# Reading a Three-Helix Binder Against a DUF1488 Family Protein

## The covered surface

The binder covers a mixed surface: a glycine-rich loop near the target's start, neighbouring strands that carry acidic, basic and aromatic side chains, and a helix offering small, polar and greasy ones. The target is a DUF1488 family protein from Ancylobacter, and the sequence used may be one domain of it. The binder is a minibinder with three helices.

All structures here are modelled, and every effect on binding is a calculated forecast, not a measurement.

Target sequence: MSDHHAGRGPDDMLQRRAVRFGVRGPQDIIDCFVSWDALDQLEGGGPAVNTSDRLARFERHRPAIEAAAMAKCRVTDAQPEAILLEASDVKPGTV

Starting binder sequence: MKRKKYSDKELLEIAKKAFKYYVRYQYYGELGLYDSPPVRKAVYYYNKYLEELFDYFPDYDEVYNAFWNSEYNEDRFERLFRRLLRRR

Predicted structure:
Amino acid sequence: MSDHHAGRGPDDMLQRRAVRFGVRGPQDIIDCFVSWDALDQLEGGGPAVNTSDRLARFERHRPAIEAAAMAKCRVTDAQPEAILLEASDVKPGTV
Amino acid sequence: MKRKKYSDKELLEIAKKAFKYYVRYQYYGELGLYDSPPVRKAVYYYNKYLEELFDYFPDYDEVYNAFWNSEYNEDRFERLFRRLLRRR
Repeated sequence: MSDHHAGRGPDDMLQRRAVRFGVRGPQDIIDCFVSWDALDQLEGGGPAVNTSDRLARFERHRPAIEAAAMAKCRVTDAQPEAILLEASDVKPGTV
Repeated sequence: MKRKKYSDKELLEIAKKAFKYYVRYQYYGELGLYDSPPVRKAVYYYNKYLEELFDYFPDYDEVYNAFWNSEYNEDRFERLFRRLLRRR
């Protein structure tokens, strides 16, 4: 496990309705969250049926999710404590 | 009747069970197997034990952080969770 996702998920957080993941920031790994709604929008189908399905969706869209997190990080001045991606931060699924 | 009053020792035991399933599903996920029976079972039990813990910890993020910051190390997880028990 050397991708520096170490301890960095993806972790499906039912109480926050989001998946937590990490991206490499300028100084350290930045905590990131992508909402369930954002994941469902990326996938383009109905809601994920369980955590396993949702994590598989995260893996399918990981490049886009990480790119969106990095883009949002760039518009935030100091390295943020956390990045939260909502549905508005990701492109709709087109398939 | 589903609700129980757990001691700190019992809560640690529940947390260690949740941690075992957390590590298990993260391992299979690293292999690209999130949509598989072992992962579905592991995430089910992880979430089940987490729900039991959340009845005793008002700050859900602190519980999630114990798992996140453990970096899959059981000794580190236990130290983080014991700290959480002392602060609640």

In the starting model, the binder's helix 1 places Y25 at the target's D11 and L55. The binder's loop lays Y34 over P10, L55, A56 and E59. Helix 2 runs past S52, T51 and L14, while helix 3 brings D61 to R16, Y64 to M13 and Q15, and W68 to R8, D11, R20, F21 and D31.

## Helix 3 over the strands, helix 2 beside it

Round 1 tests W68E. W68, on helix 3, stacks against the target's R8, D11, R20 and F21 and hydrogen-bonds to D31. The mutation is predicted to destabilize the complex severely, so the starting design remains the running best. The model no longer gives a trustworthy placement, so E68's contacts can't be read. A likely reason is the loss of a large aromatic surface.

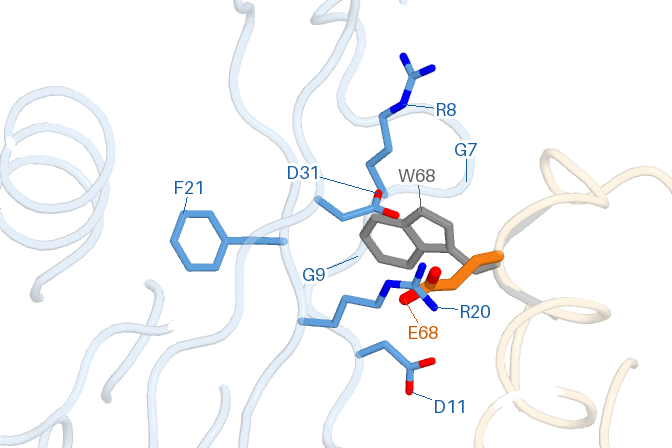
Close-up of W68E laid onto the earlier design's pose, with the old side chain gray, the new one orange and target residues including R8, D11, R20, F21 and D31 blue. Each close-up shows one of several predicted models, with close polar atoms joined by dashes; the text goes by what most predictions agree on, which may be fewer bonds.

Round 2 combines D35G/K41R/N65D. D35, in the loop, only grazes the target's S52 and A56; K41, on helix 2, has no steady contact; N65, on helix 3, hydrogen-bonds to R20. The trio scores above the starting design and becomes the running best. G35 still grazes the same residues and R41 still reaches nothing steadily, but D65 now forms a salt bridge with R20. Y25 also gains a hydrogen bond to the backbone of P10, and V43 touches S52. Pairing an acid with R20 plausibly helps, though the three mutations were not separated.

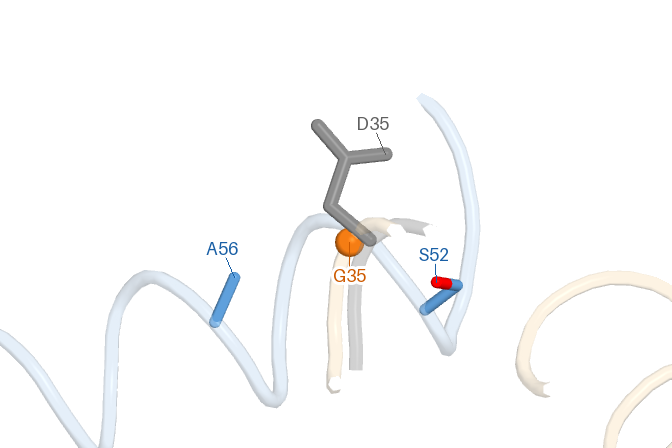
Close-up of D35G near the target's S52 and A56.

Round 3 tries R40Q/N47R/E51H, all on helix 2. R40 lies against the target's S52, N47 contacts L14 and hydrogen-bonds to T51, and E51 lightly touches L14. The combination scores below the running best, which is kept. The pose shifts: R47 forms a salt bridge with D28, hydrogen-bonds to the backbone of Q79 and P80 and lies against Q79, while H51 meets Q27 and D28 and Q40 has only a slight touch on E81. Meanwhile Y34 loses P10, V43 loses S52, and Y64 loses its hydrogen bond to the backbone of Q15. The new polar contacts may not repay those losses.

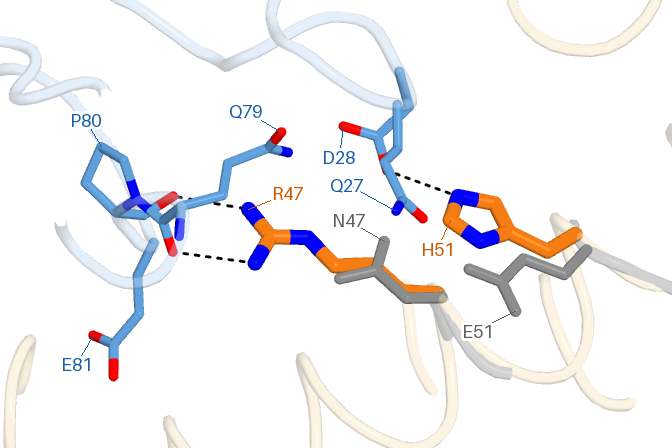
Close-up of N47R and E51H, with the old binder laid onto the new pose, near the target's Q27, D28, Q79, P80 and E81.

Round 4 tests Y64L. On helix 3, Y64 lies over the target's M13 and Q15, and its side chain hydrogen-bonds to the backbone of L14 and Q15. The change is predicted to destabilize the complex strongly, and the running best stands. No dependable docking emerges for L64. Leucine is greasy but has no hydroxyl, so it cannot replace the tyrosine's hydrogen bonds, which is a probable part of the problem.

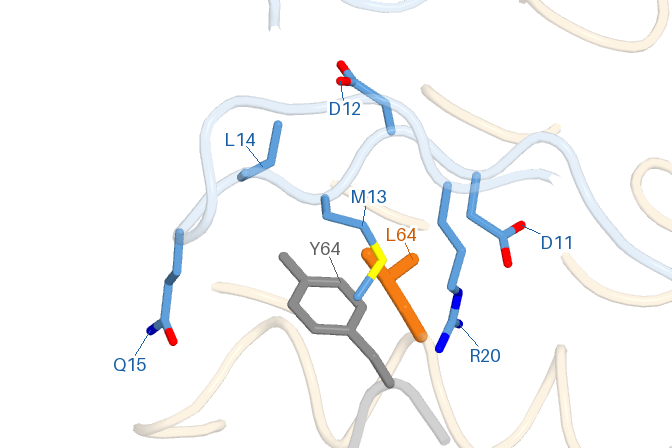
Close-up of Y64L, with the target's D11, D12, M13, L14, Q15 and R20.

## The binder's loop and the helix around L55

Round 5 turns to Y34R. Y34, in the binder's loop, covers the target's P10, L55, A56 and E59. Arginine here scores far below the running best, which is unchanged. The predicted placement becomes unreliable, leaving no contacts to interpret. Losing the aromatic ring from this partly greasy patch is a reasonable explanation.

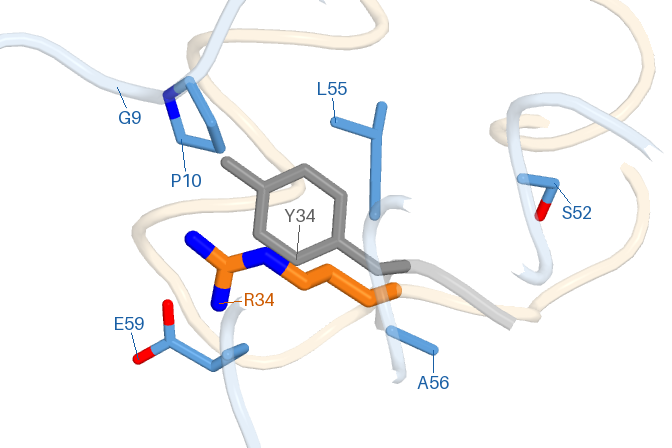
Close-up of Y34R laid onto the earlier design's pose, near the target's P10, S52, L55, A56 and E59.

Round 6 makes E30D on helix 1. E30 hydrogen-bonds to the target's H4 and rests against it. The prediction is essentially neutral, and the running best is retained without this mutation. D30 has no steady contact with the target, perhaps because its side chain is shorter. The contact with H4 therefore seems to contribute little.

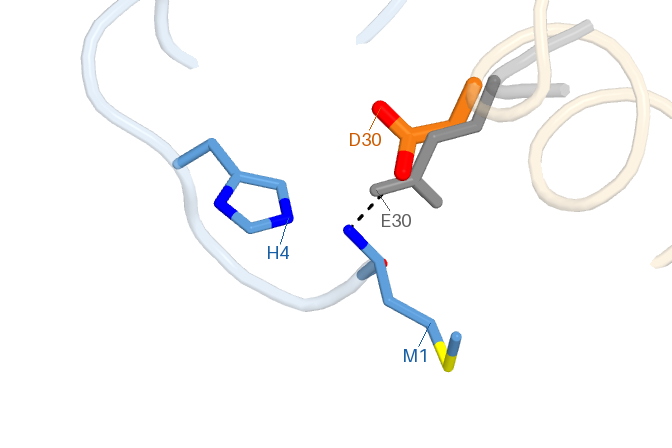
Close-up of E30D, with the target's M1 and H4.

Round 7 places leucine at V43 (V43L). On helix 2, V43 touches the target's T51 and S52. Despite the modest change, the variant is predicted to destabilize the complex strongly, and V43 stays in the running best. L43 keeps both contacts and adds L55; elsewhere, W68 gains a hydrogen bond to D31 but loses its backbone hydrogen bond to R8. These contacts do not explain so large a drop.

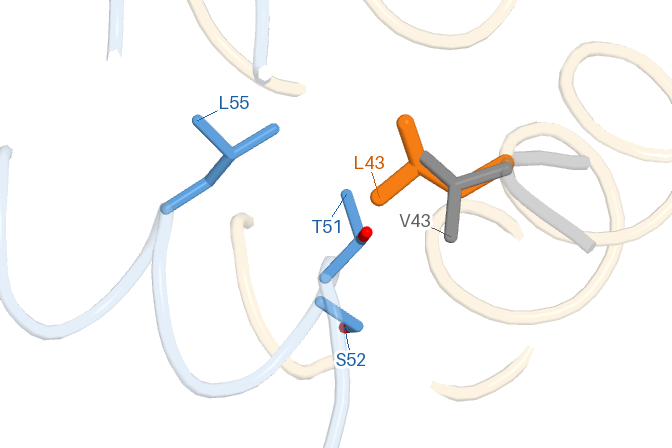
Close-up of V43L, with the target's T51, S52 and L55.

Round 8 returns to the loop with Y34S. The original tyrosine still covers P10, L55, A56 and E59 on the target. Serine also scores far below the running best, so Y34 remains. Again the model finds no reliable placement. Serine is small and uncharged, arginine long and charged; what they share is the missing aromatic ring, which is probably what matters.

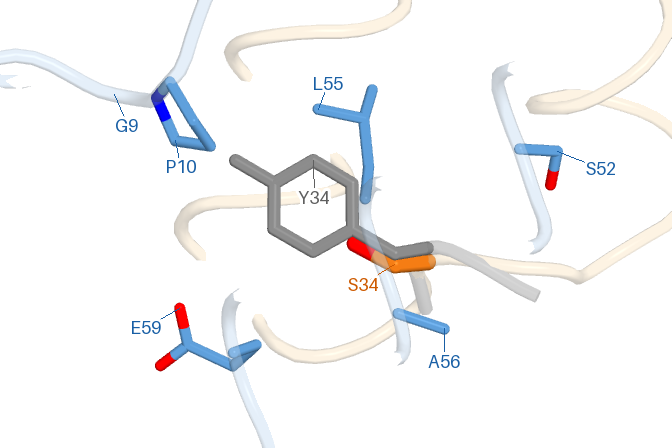
Close-up of Y34S laid onto the earlier design's pose, near the target's P10, S52, L55, A56 and E59.

Round 9 tests V39F on helix 2, where V39 just reaches the target's S52. Phenylalanine is predicted to stabilize the complex, and V39F enters the running best. F39 lies against S52 and L55. Y34 gains a hydrogen bond to R62, D61 touches R16 more closely and Y64 reaches D11, although N47 loses L14, F54 loses Q15, and Y64 loses its hydrogen bond to the backbone of Q15. The larger aromatic side chain probably buries more greasy surface at L55.

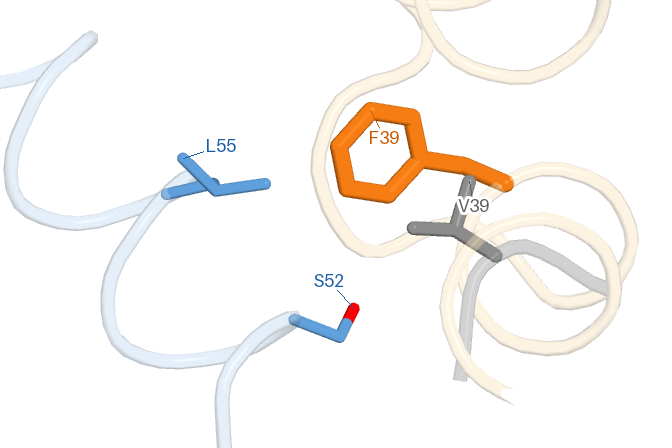
Close-up of V39F, with the target's S52 and L55.

## Helix 1, D11 and the glycine-rich loop

Round 10 combines Y22L/Y25M/Y60R. On helix 1, Y22 skims the target's D11, while Y25 hydrogen-bonds to D11 and to the backbone of P10 and lies against L55. On helix 3, Y60 covers Q15. The triple mutant scores far below the running best, which is kept. It has no dependable pose. Losing Y25's polar contacts may contribute, but the mutations cannot be told apart here.

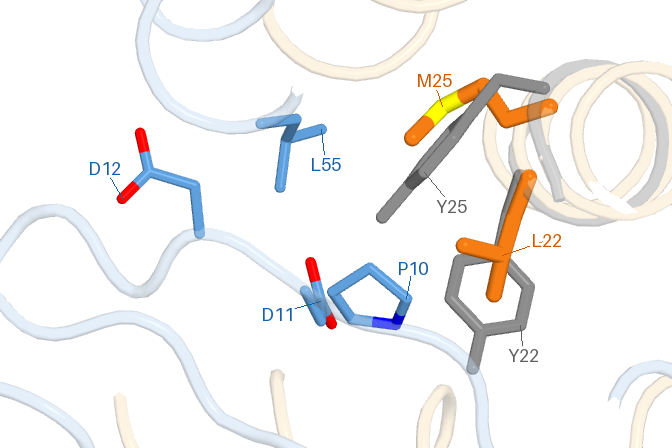
Close-up of Y25M and Y22L laid onto the earlier design's pose, near the target's P10, D11, D12 and L55.

Round 11 tries E51M/N69Y/Y72G. E51 lightly touches the target's L14, N69 has a faint contact with R8, and Y72 hydrogen-bonds to the backbone of G9. Overall, the predicted effect is nearly nil, and none of the three is carried forward. M51 still just meets L14; Y69 covers R8 and hydrogen-bonds to D31; G72 has only a slight contact with G7. Y22 gains a hydrogen bond to the backbone of G7. Gains and losses may offset one another.

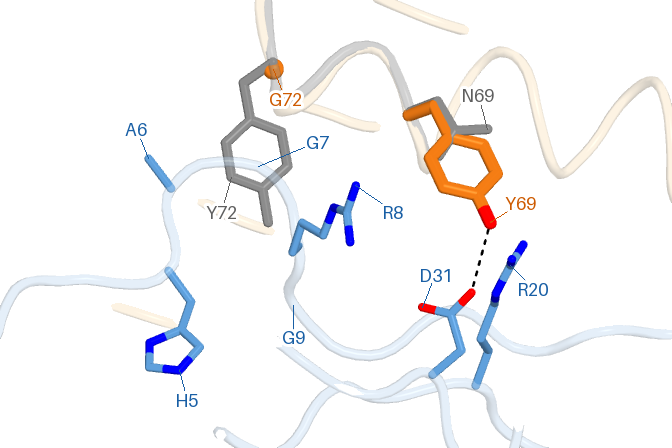
Close-up of Y72G and N69Y, with target residues including G7, R8, G9, R20 and D31.

Round 12 tests E30F/Y46E/D65A. E30 grazes the target's H4 and H5, Y46 hydrogen-bonds to D11 and lies against it, and D65 forms the salt bridge with R20. The set is predicted to destabilize the complex strongly, leaving the running best in place. The binder adopts a different pose, with no steady target contact at any of the three positions. Glutamate near D11 would bring like charges together, and alanine cannot pair with R20; either could contribute, but the round does not separate them.

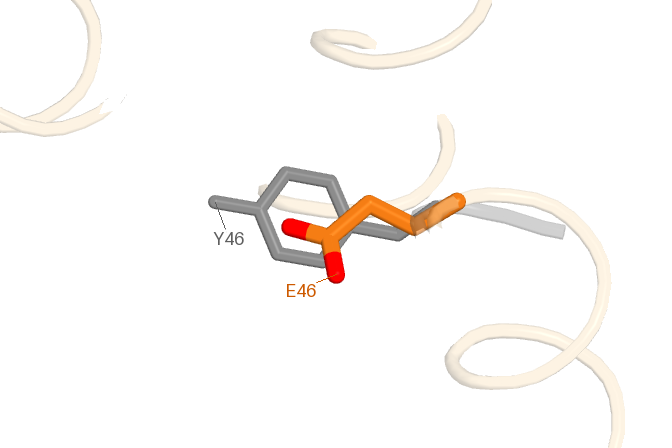
Close-up of Y46E, with the old binder laid onto the new pose and no target residue close enough to be drawn.

## W68 again, and the middle of helix 2

Round 13 makes W68Y. In the running best, W68 covers the target's R8, R20, F21 and G22, and its backbone hydrogen-bonds to R8. Tyrosine scores below the running best, which keeps W68, though the drop is smaller than with glutamate. Y68 still lies against R8 and R20 and both touches and hydrogen-bonds to D31, but it loses F21, G22 and the backbone bond. Q26, Y34 and Y46 also lose contacts elsewhere. Tyrosine's smaller aromatic surface is a likely factor.

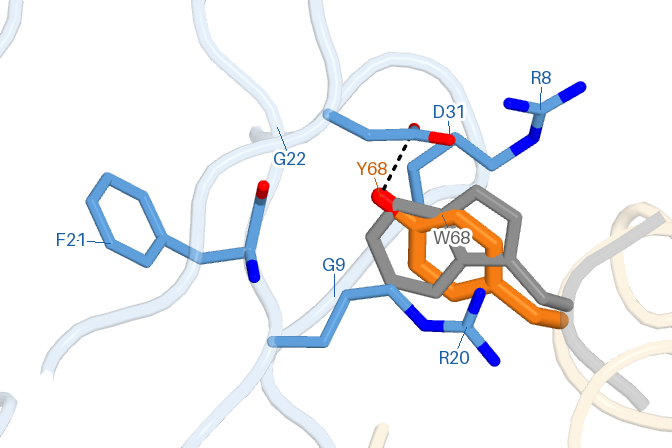
Close-up of W68Y, with the target's R8, G9, R20, F21, G22 and D31.

Round 14 joins Y25N/V43Q/D61Q. Y25 hydrogen-bonds to the target's D11 and to the backbone of P10 and touches L55; V43 touches T51 and S52; D61 forms a salt bridge with R16. The combination is predicted to be strongly destabilizing, and the running best is unchanged. The docking is no longer reliable. Glutamine is neutral and cannot keep the salt bridge, one plausible loss among three changes.

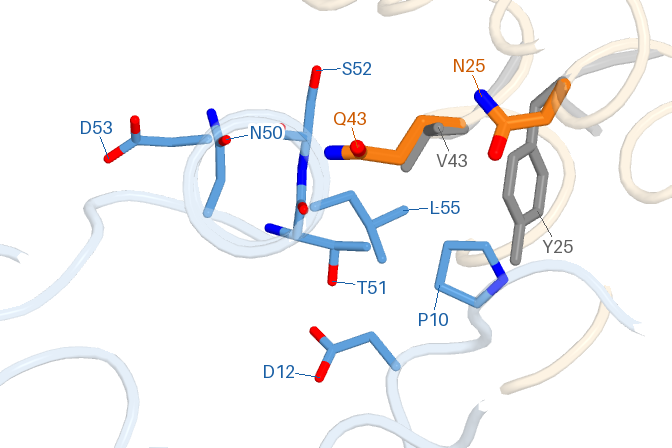
Close-up of V43Q and Y25N laid onto the earlier design's pose, near target residues including P10, D12, T51, S52 and L55.

Round 15 pairs R40D/V43W on helix 2. R40 lies against the target's S52, and V43 touches T51 and S52. Together they score above the running best and replace it. D40 hydrogen-bonds to S52, while W43 spreads over D12, L14 and T51. Y25 exchanges its bond to the backbone of P10 for one to that of D12; Y34 loses P10 and its bond to R62 but gains S52, and G35's backbone hydrogen-bonds to S52. Tryptophan's broad aromatic surface may help, but the pair is not separated.

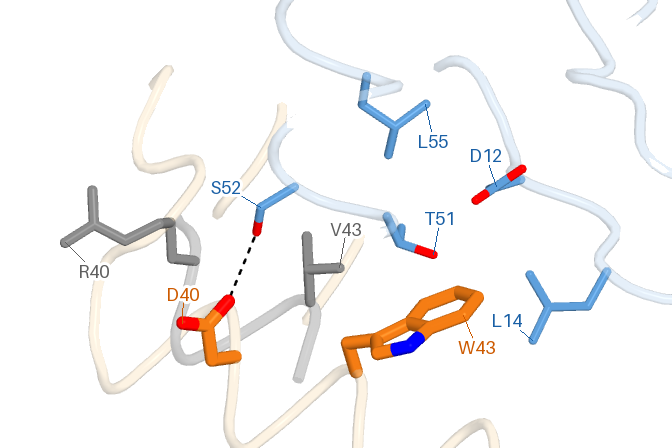
Close-up of V43W and R40D, with the target's D12, L14, T51, S52 and L55.

Round 16 tests Y60N on helix 3, where Y60 covers the target's Q15. The result is close to neutral, and Y60 stays in the running best. N60 only brushes Q15. The smaller side chain gives up contact, yet that contact appears to matter little on its own.

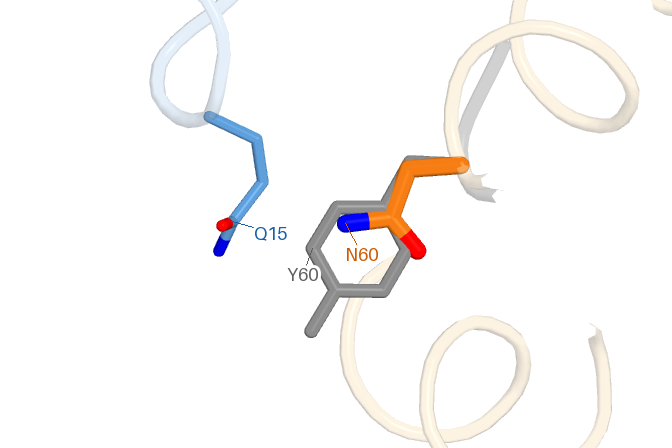
Close-up of Y60N, with the target's Q15.

The best design overall is the one from round 15, carrying D35G/K41R/N65D, V39F and R40D/V43W. It is predicted to bind far better than the starting design.

Final binder sequence: MKRKKYSDKELLEIAKKAFKYYVRYQYYGELGLYGSPPFDRAWYYYNKYLEELFDYFPDYDEVYDAFWNSEYNEDRFERLFRRLLRRR

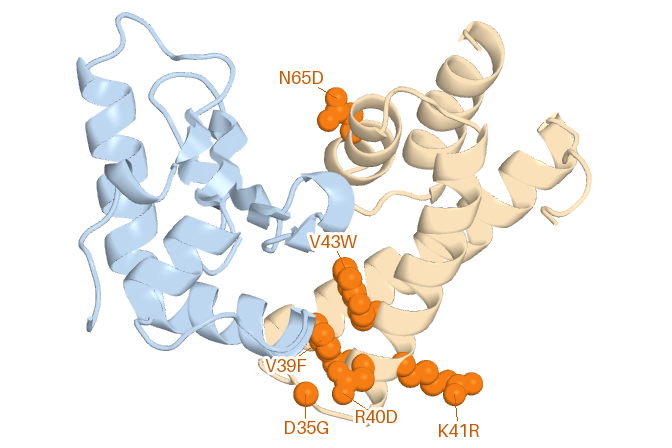
The whole final complex, with the target pale blue, the binder pale orange and the side chains that differ from the start shown as orange spheres.

## What this target wants from a binder

The predictions favor aromatic side chains at three binder positions above all. Position 34 needs tyrosine's ring over L55, A56 and E59; both arginine and serine fail there. Position 64 favors tyrosine, which combines contact with M13 and Q15 with hydrogen bonds to the backbone; leucine is not enough. Position 68 favors tryptophan across R8, R20 and F21, with tyrosine a weaker substitute and glutamate one to avoid.

On helix 2, phenylalanine at 39 is favored beside S52 and L55. Tryptophan at 43 looks good together with aspartate at 40, but their shares are unknown, and leucine at 43 is best avoided even though its contacts look sound.

Acids suit the target's basic spots: D65 at R20 and D61 at R16, though both were tested only within combinations. Y25 and Y46, near the acidic D11, are also worth keeping, with the same doubt. Positions 30 and 60 tolerate the small changes E30D and Y60N, so they offer more freedom. New polar contacts alone are a poor guide: round 3 gained several and still scored lower.